The target was PezA, the antitoxin of a pneumococcal toxin-antitoxin pair. Its binding site spanned helices and loops, mixing nonpolar side chains with acidic and basic ones.

Target sequence: MTQGERVREVRKALGLTLEKFGDKIGMKKNSVSQIENGKNNVTDANIKAICREFNVDYIWLTTGDGEMFVDSDDDFIEKIDRIMAGESDIRKNAIKALVNASTEDIEALERLIDLYLQAKNEKD

Starting nanobody: QLQLVESGGGLVQAGGSLRLSCTASGSTYRMGWFRQGPGKEREFVAYIVVSSGKTFYADSVKGRFTISRDNAKNTLYLQMNSLKSEDTAVYYCAAQRRPVSGLLVWGKGTRVTVSS

Residues are numbered sequentially along each chain, without an antibody numbering scheme. All structures and binding outcomes here were computed, and none was measured.

In the starting complex, binder residues R30, F34, F44 and Y47 gathered around target I59 and T63, while the binder loop from R98 to L104 reached from target E78 to Y58. Each mutant was built on the current lead, initially the starting nanobody, and compared with it.

## Mutant 1: P99N and L103Y

Together, P99N and L103Y ranked far lower. Binder P99 had rested against target D74 and E78, and L103 against target D44 and Y58. The mutant could not be placed reliably. Losing proline may have loosened the loop, but neither change was tested alone.

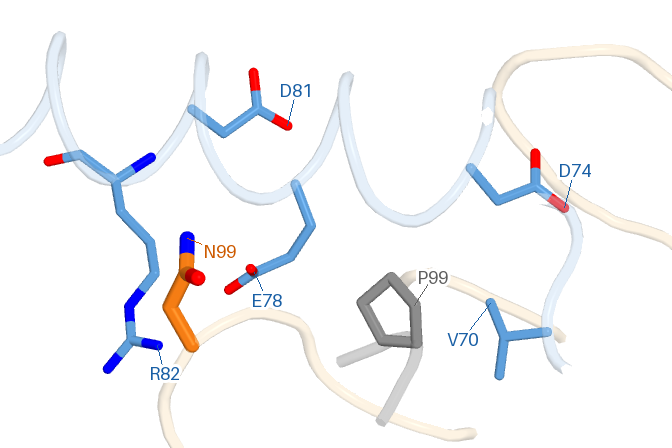
P99N overlaid on the earlier pose near target D74 and E78, with the old side chain gray, the new one orange and target residues blue. The close-ups each come from a single predicted structure, whose polar contacts are dashed; the discussion ignores those that don't recur across predictions.

## Mutant 2: V100R

V100R was predicted to bind more weakly. Valine had touched target N55 and V70, and the arginine mutant had no dependable binding position from which to explain the loss.

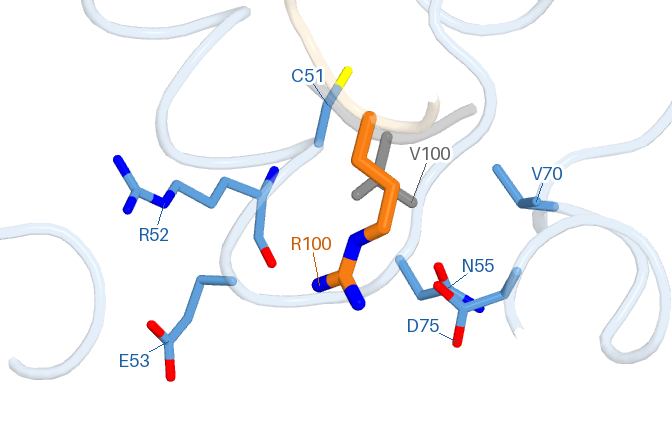
V100R overlaid on the earlier pose near target N55, V70 and D75.

## Mutant 3: S101Y

S101Y scored level with the current lead and was not kept. Serine had made no lasting contact, whereas tyrosine lay against target K48 and R52, so extra contact alone brought no advantage.

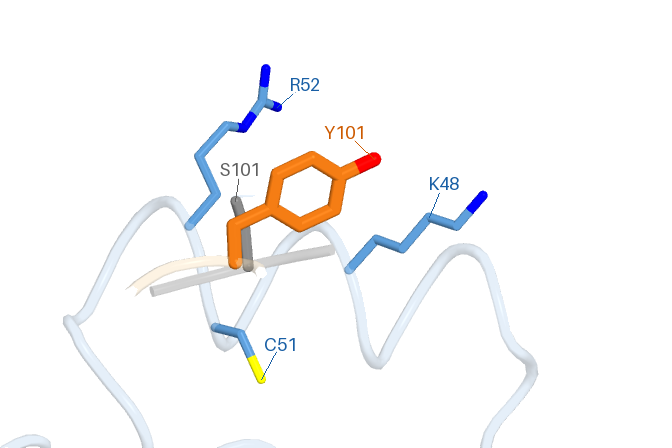
S101Y beside target K48, C51 and R52.

## Mutant 4: L103D

L103D ranked higher and became the current lead. Leucine's contacts with target D44 and Y58 gave way to an aspartate that lay against target K48 and formed a salt bridge with it. Pairing opposite charges apparently suited this spot better than nonpolar bulk.

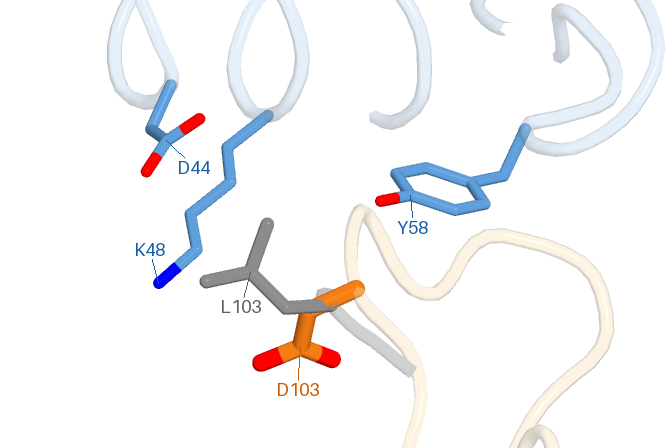
L103D among target D44, K48 and Y58.

## Mutant 5: V100R

Made alongside D103, V100R was a predicted gain and was carried forward. Valine had touched only target N55. Arginine kept that contact, hydrogen-bonded to N55 and the target R52 backbone, and formed a salt bridge with target D75, apparently outweighing the nearby positive charge of target K79. Only L103D separated this design from mutant 2, so the value of arginine depended on the rest of the loop.

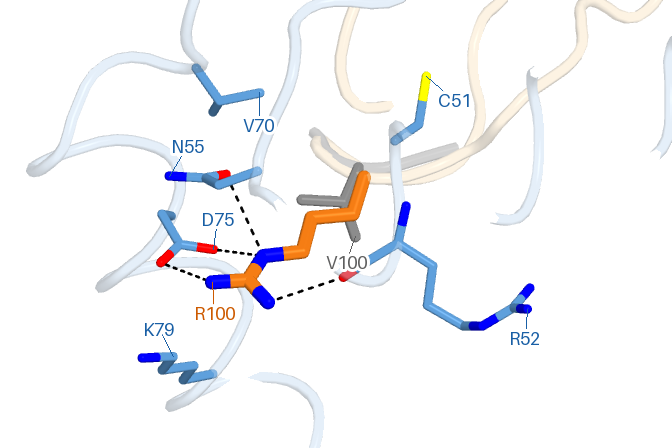
V100R with target R52, N55, D75 and K79.

## Mutant 6: R30A

R30A brought a large predicted loss. Arginine had paired with target D57 and leaned on target I59. Alanine has neither the charge nor the reach, which probably explains why the binder's placement became uncertain.

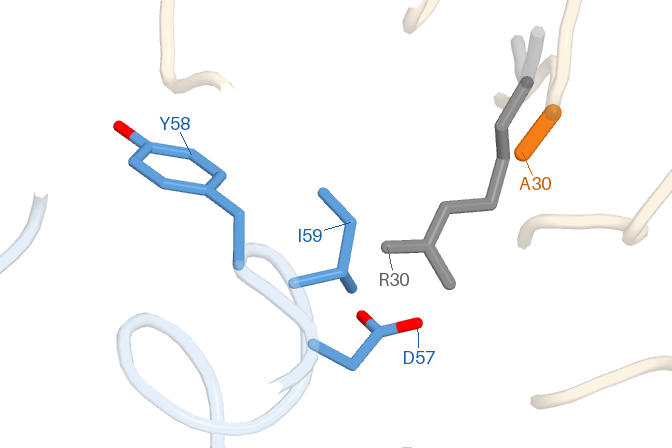
R30A near target D57, Y58 and I59.

## Mutant 7: F56K and G102Y

F56K with G102Y scored below the current lead. Lysine kept phenylalanine's contact with target G66 but lost D65. Tyrosine pressed against target K48, C51, R52 and Y58, in a region glycine had only grazed. Meanwhile, binder F34 shifted from target I59 to T63, F44 left I59, and D103 lost its packing against K48. The new ring may have displaced the binder, though either change could have been responsible.

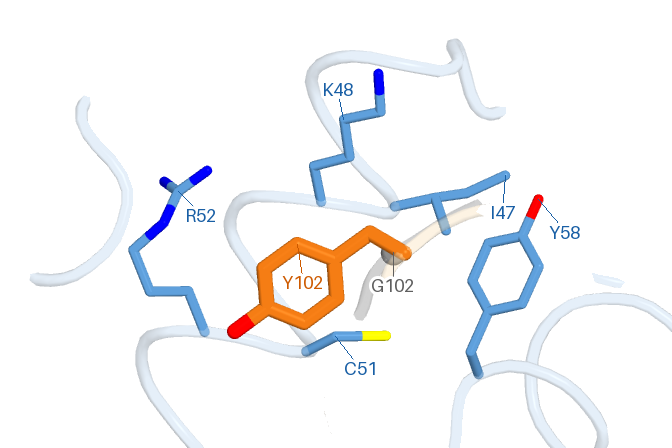
G102Y among target K48, C51, R52 and Y58.

## Mutant 8: F56H and L104W

The pair F56H and L104W ranked lower. Histidine retained contact with target D65 and G66 and added a hydrogen bond to the G66 backbone, while tryptophan, like leucine, met target Y58 and I59. Elsewhere, binder P99 gained contact with target D74, but R30 lost target I59 and R100 lost its hydrogen bond to target N55. Those losses may have outweighed the additions.

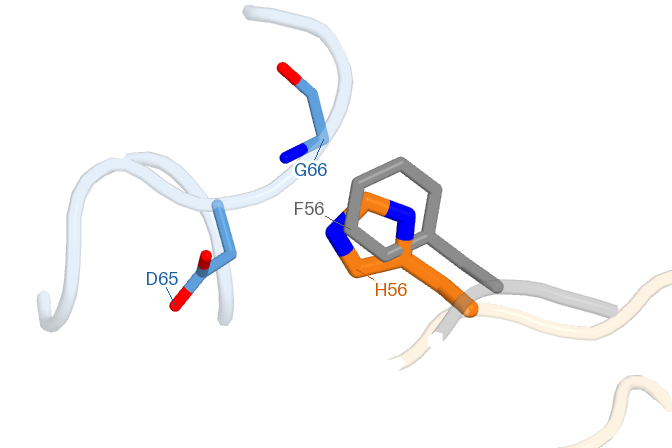
F56H beside target D65 and G66.

## Mutant 9: Y47F

Y47F was predicted to weaken binding. Both rings sat against target I59, so the contacts did not explain why removing the hydroxyl mattered.

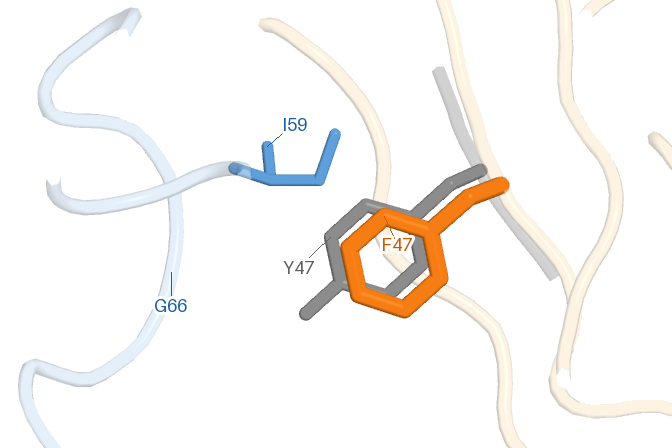
Y47F near target I59 and G66.

## Mutant 10: R100F

R100F scored below the current lead. Phenylalanine touched target N55, V70, D75 and E78 and removed the like-charge approach to K79, but gave up arginine's hydrogen bonds and salt bridge. With binder D103 present, this largely polar patch seemed to prefer a hydrogen-bonding partner.

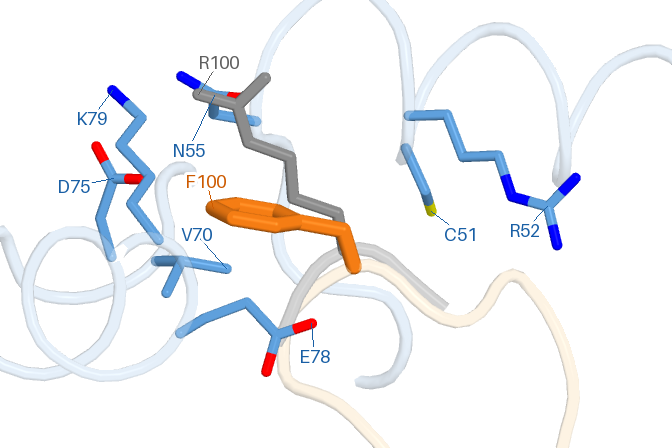
R100F among target N55, V70, D75 and E78.

## Mutant 11: G102Q

G102Q ranked far lower. Glycine had lightly brushed target I47, K48, C51 and Y58, and with glutamine no reliable complex emerged. Space may have been tight, or the loop may have needed a backbone shape that glycine adopts easily.

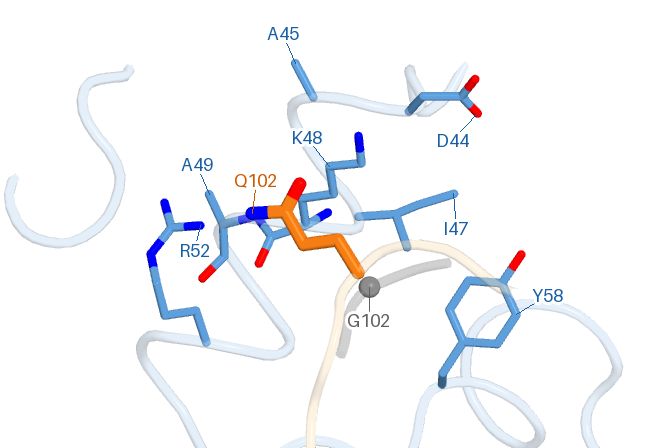
G102Q overlaid on the earlier pose near target I47, K48, R52 and Y58.

## Mutant 12: G102E

G102E was a predicted loss. Unlike glycine, glutamate lay firmly against target K48 and formed a salt bridge with target R52. Binder P99 and R100 also gained contacts, but D103 lost both its packing and its salt bridge with K48, and F34 left target I59. The new charge pair apparently came at the expense of an existing one.

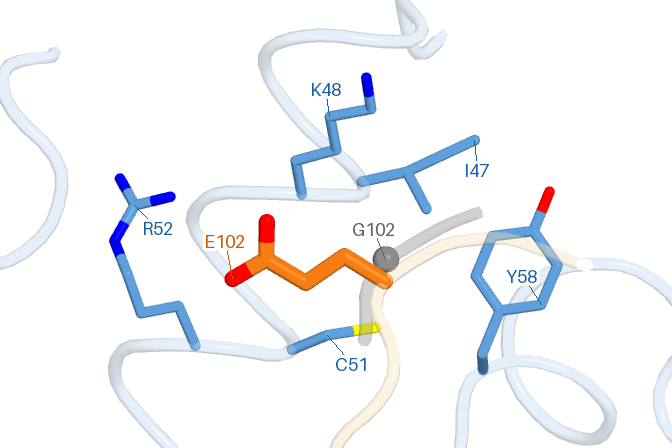
G102E beside target K48, C51 and R52.

## Mutant 13: L104V

With L104V, the nanobody was predicted to bind more weakly. Leucine had spanned target Y58 and I59, whereas valine reached only Y58, suggesting that it was too short to cover this nonpolar patch as well.

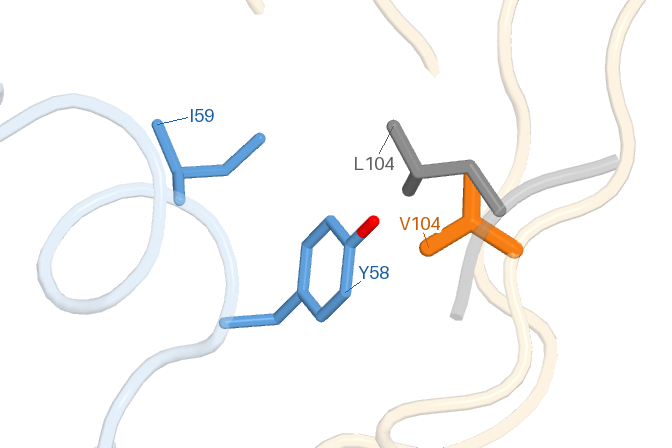
L104V with target Y58 and I59.

## Mutant 14: R30L and D103E

Combining R30L and D103E scored far below the current lead. The original residues had formed salt bridges with target D57 and K48, respectively, and the mutant had no trustworthy placement. Glutamate preserved its position's charge while leucine did not, making R30L the likelier cause in light of mutant 6, though D103E may have contributed.

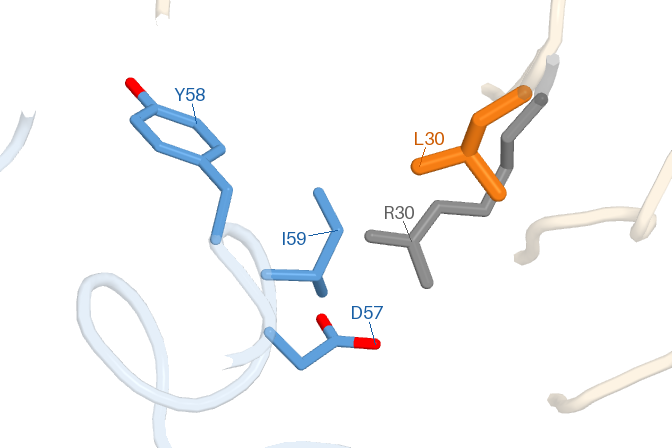
R30L overlaid on the earlier pose near target D57, Y58 and I59.

## Mutant 15: F56L and S101D

F56L with S101D was predicted to bind more tightly, and both changes entered the current lead. Leucine met target D65 and G66 as phenylalanine had, and aspartate, like serine, only skimmed target C51 and Y58. Binder L104 lost contact with target I59. These contacts did not account for the gain, and neither change could be credited alone.

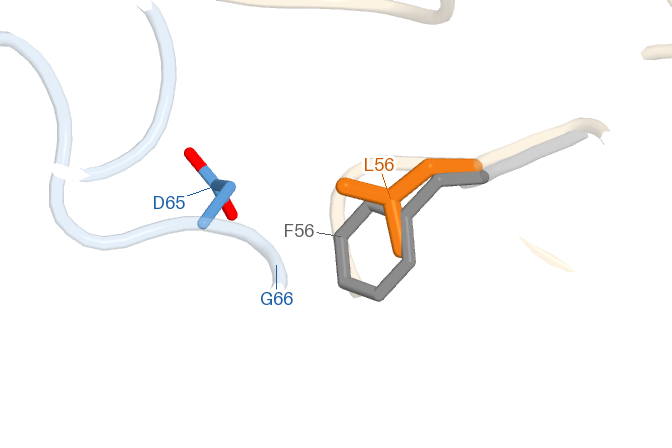
F56L beside target D65 and G66.

## Mutant 16: R30I and D103Y

R30I plus D103Y ranked far lower. Isoleucine made no lasting contact where arginine had engaged target D57 and I59. Tyrosine still touched target K48 but could not replace aspartate's salt bridge, and binder Y29 lost its hydrogen bond to target D74. Removing both charge pairs was the probable cause.

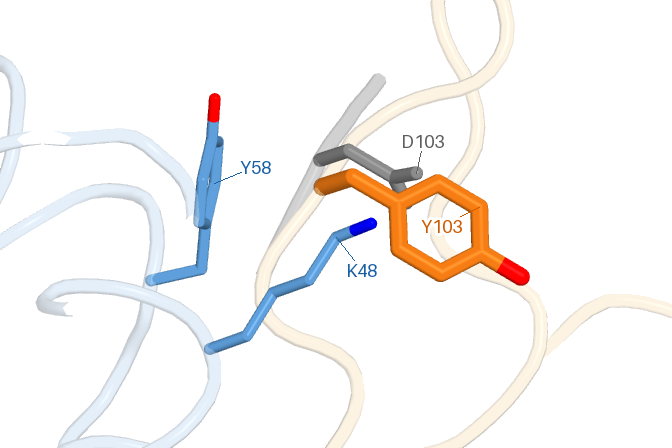
D103Y near target K48 and Y58.

## The resulting design

The best design overall was mutant 15, which carried F56L, V100R, S101D and L103D. It ranked far higher than the start, and its interface was predicted with confidence.

Final sequence: QLQLVESGGGLVQAGGSLRLSCTASGSTYRMGWFRQGPGKEREFVAYIVVSSGKTLYADSVKGRFTISRDNAKNTLYLQMNSLKSEDTAVYYCAAQRRPRDGDLVWGKGTRVTVSS

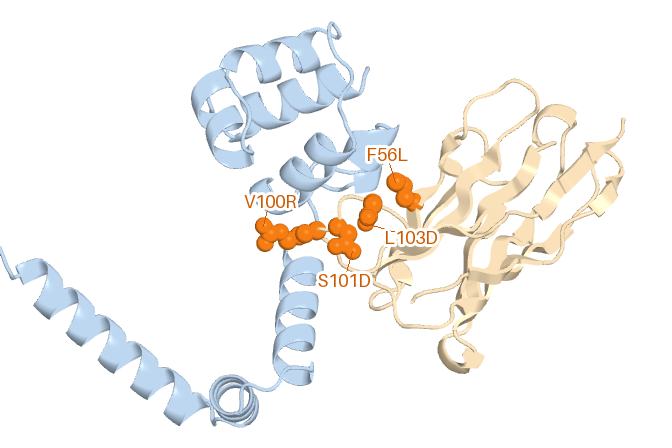
The whole final complex, with the target pale blue, the binder pale orange and side chains that differ from the start as orange spheres.

## What PezA wanted from a binder

The predictions favored arginine at binder position 30, facing target D57, and aspartate at 103, facing target K48. Once D103 was present, they also favored arginine at 100. In the final model it touched target N55 and hydrogen-bonded to the R52 backbone, although its salt bridge with D75 was no longer seen.

Around target Y58 and I59, tyrosine was preferred to phenylalanine at binder position 47, and leucine to valine at 104. Binder L56 and D101 were supported only as a pair. Binder Y29, F34, F44, K54 and R98 also lined the interface but were never varied, and P99 was changed only in combination.

The predictions argued against replacing R30, adding a large side chain at G102, or accepting new contacts that cost the binder its existing salt bridges.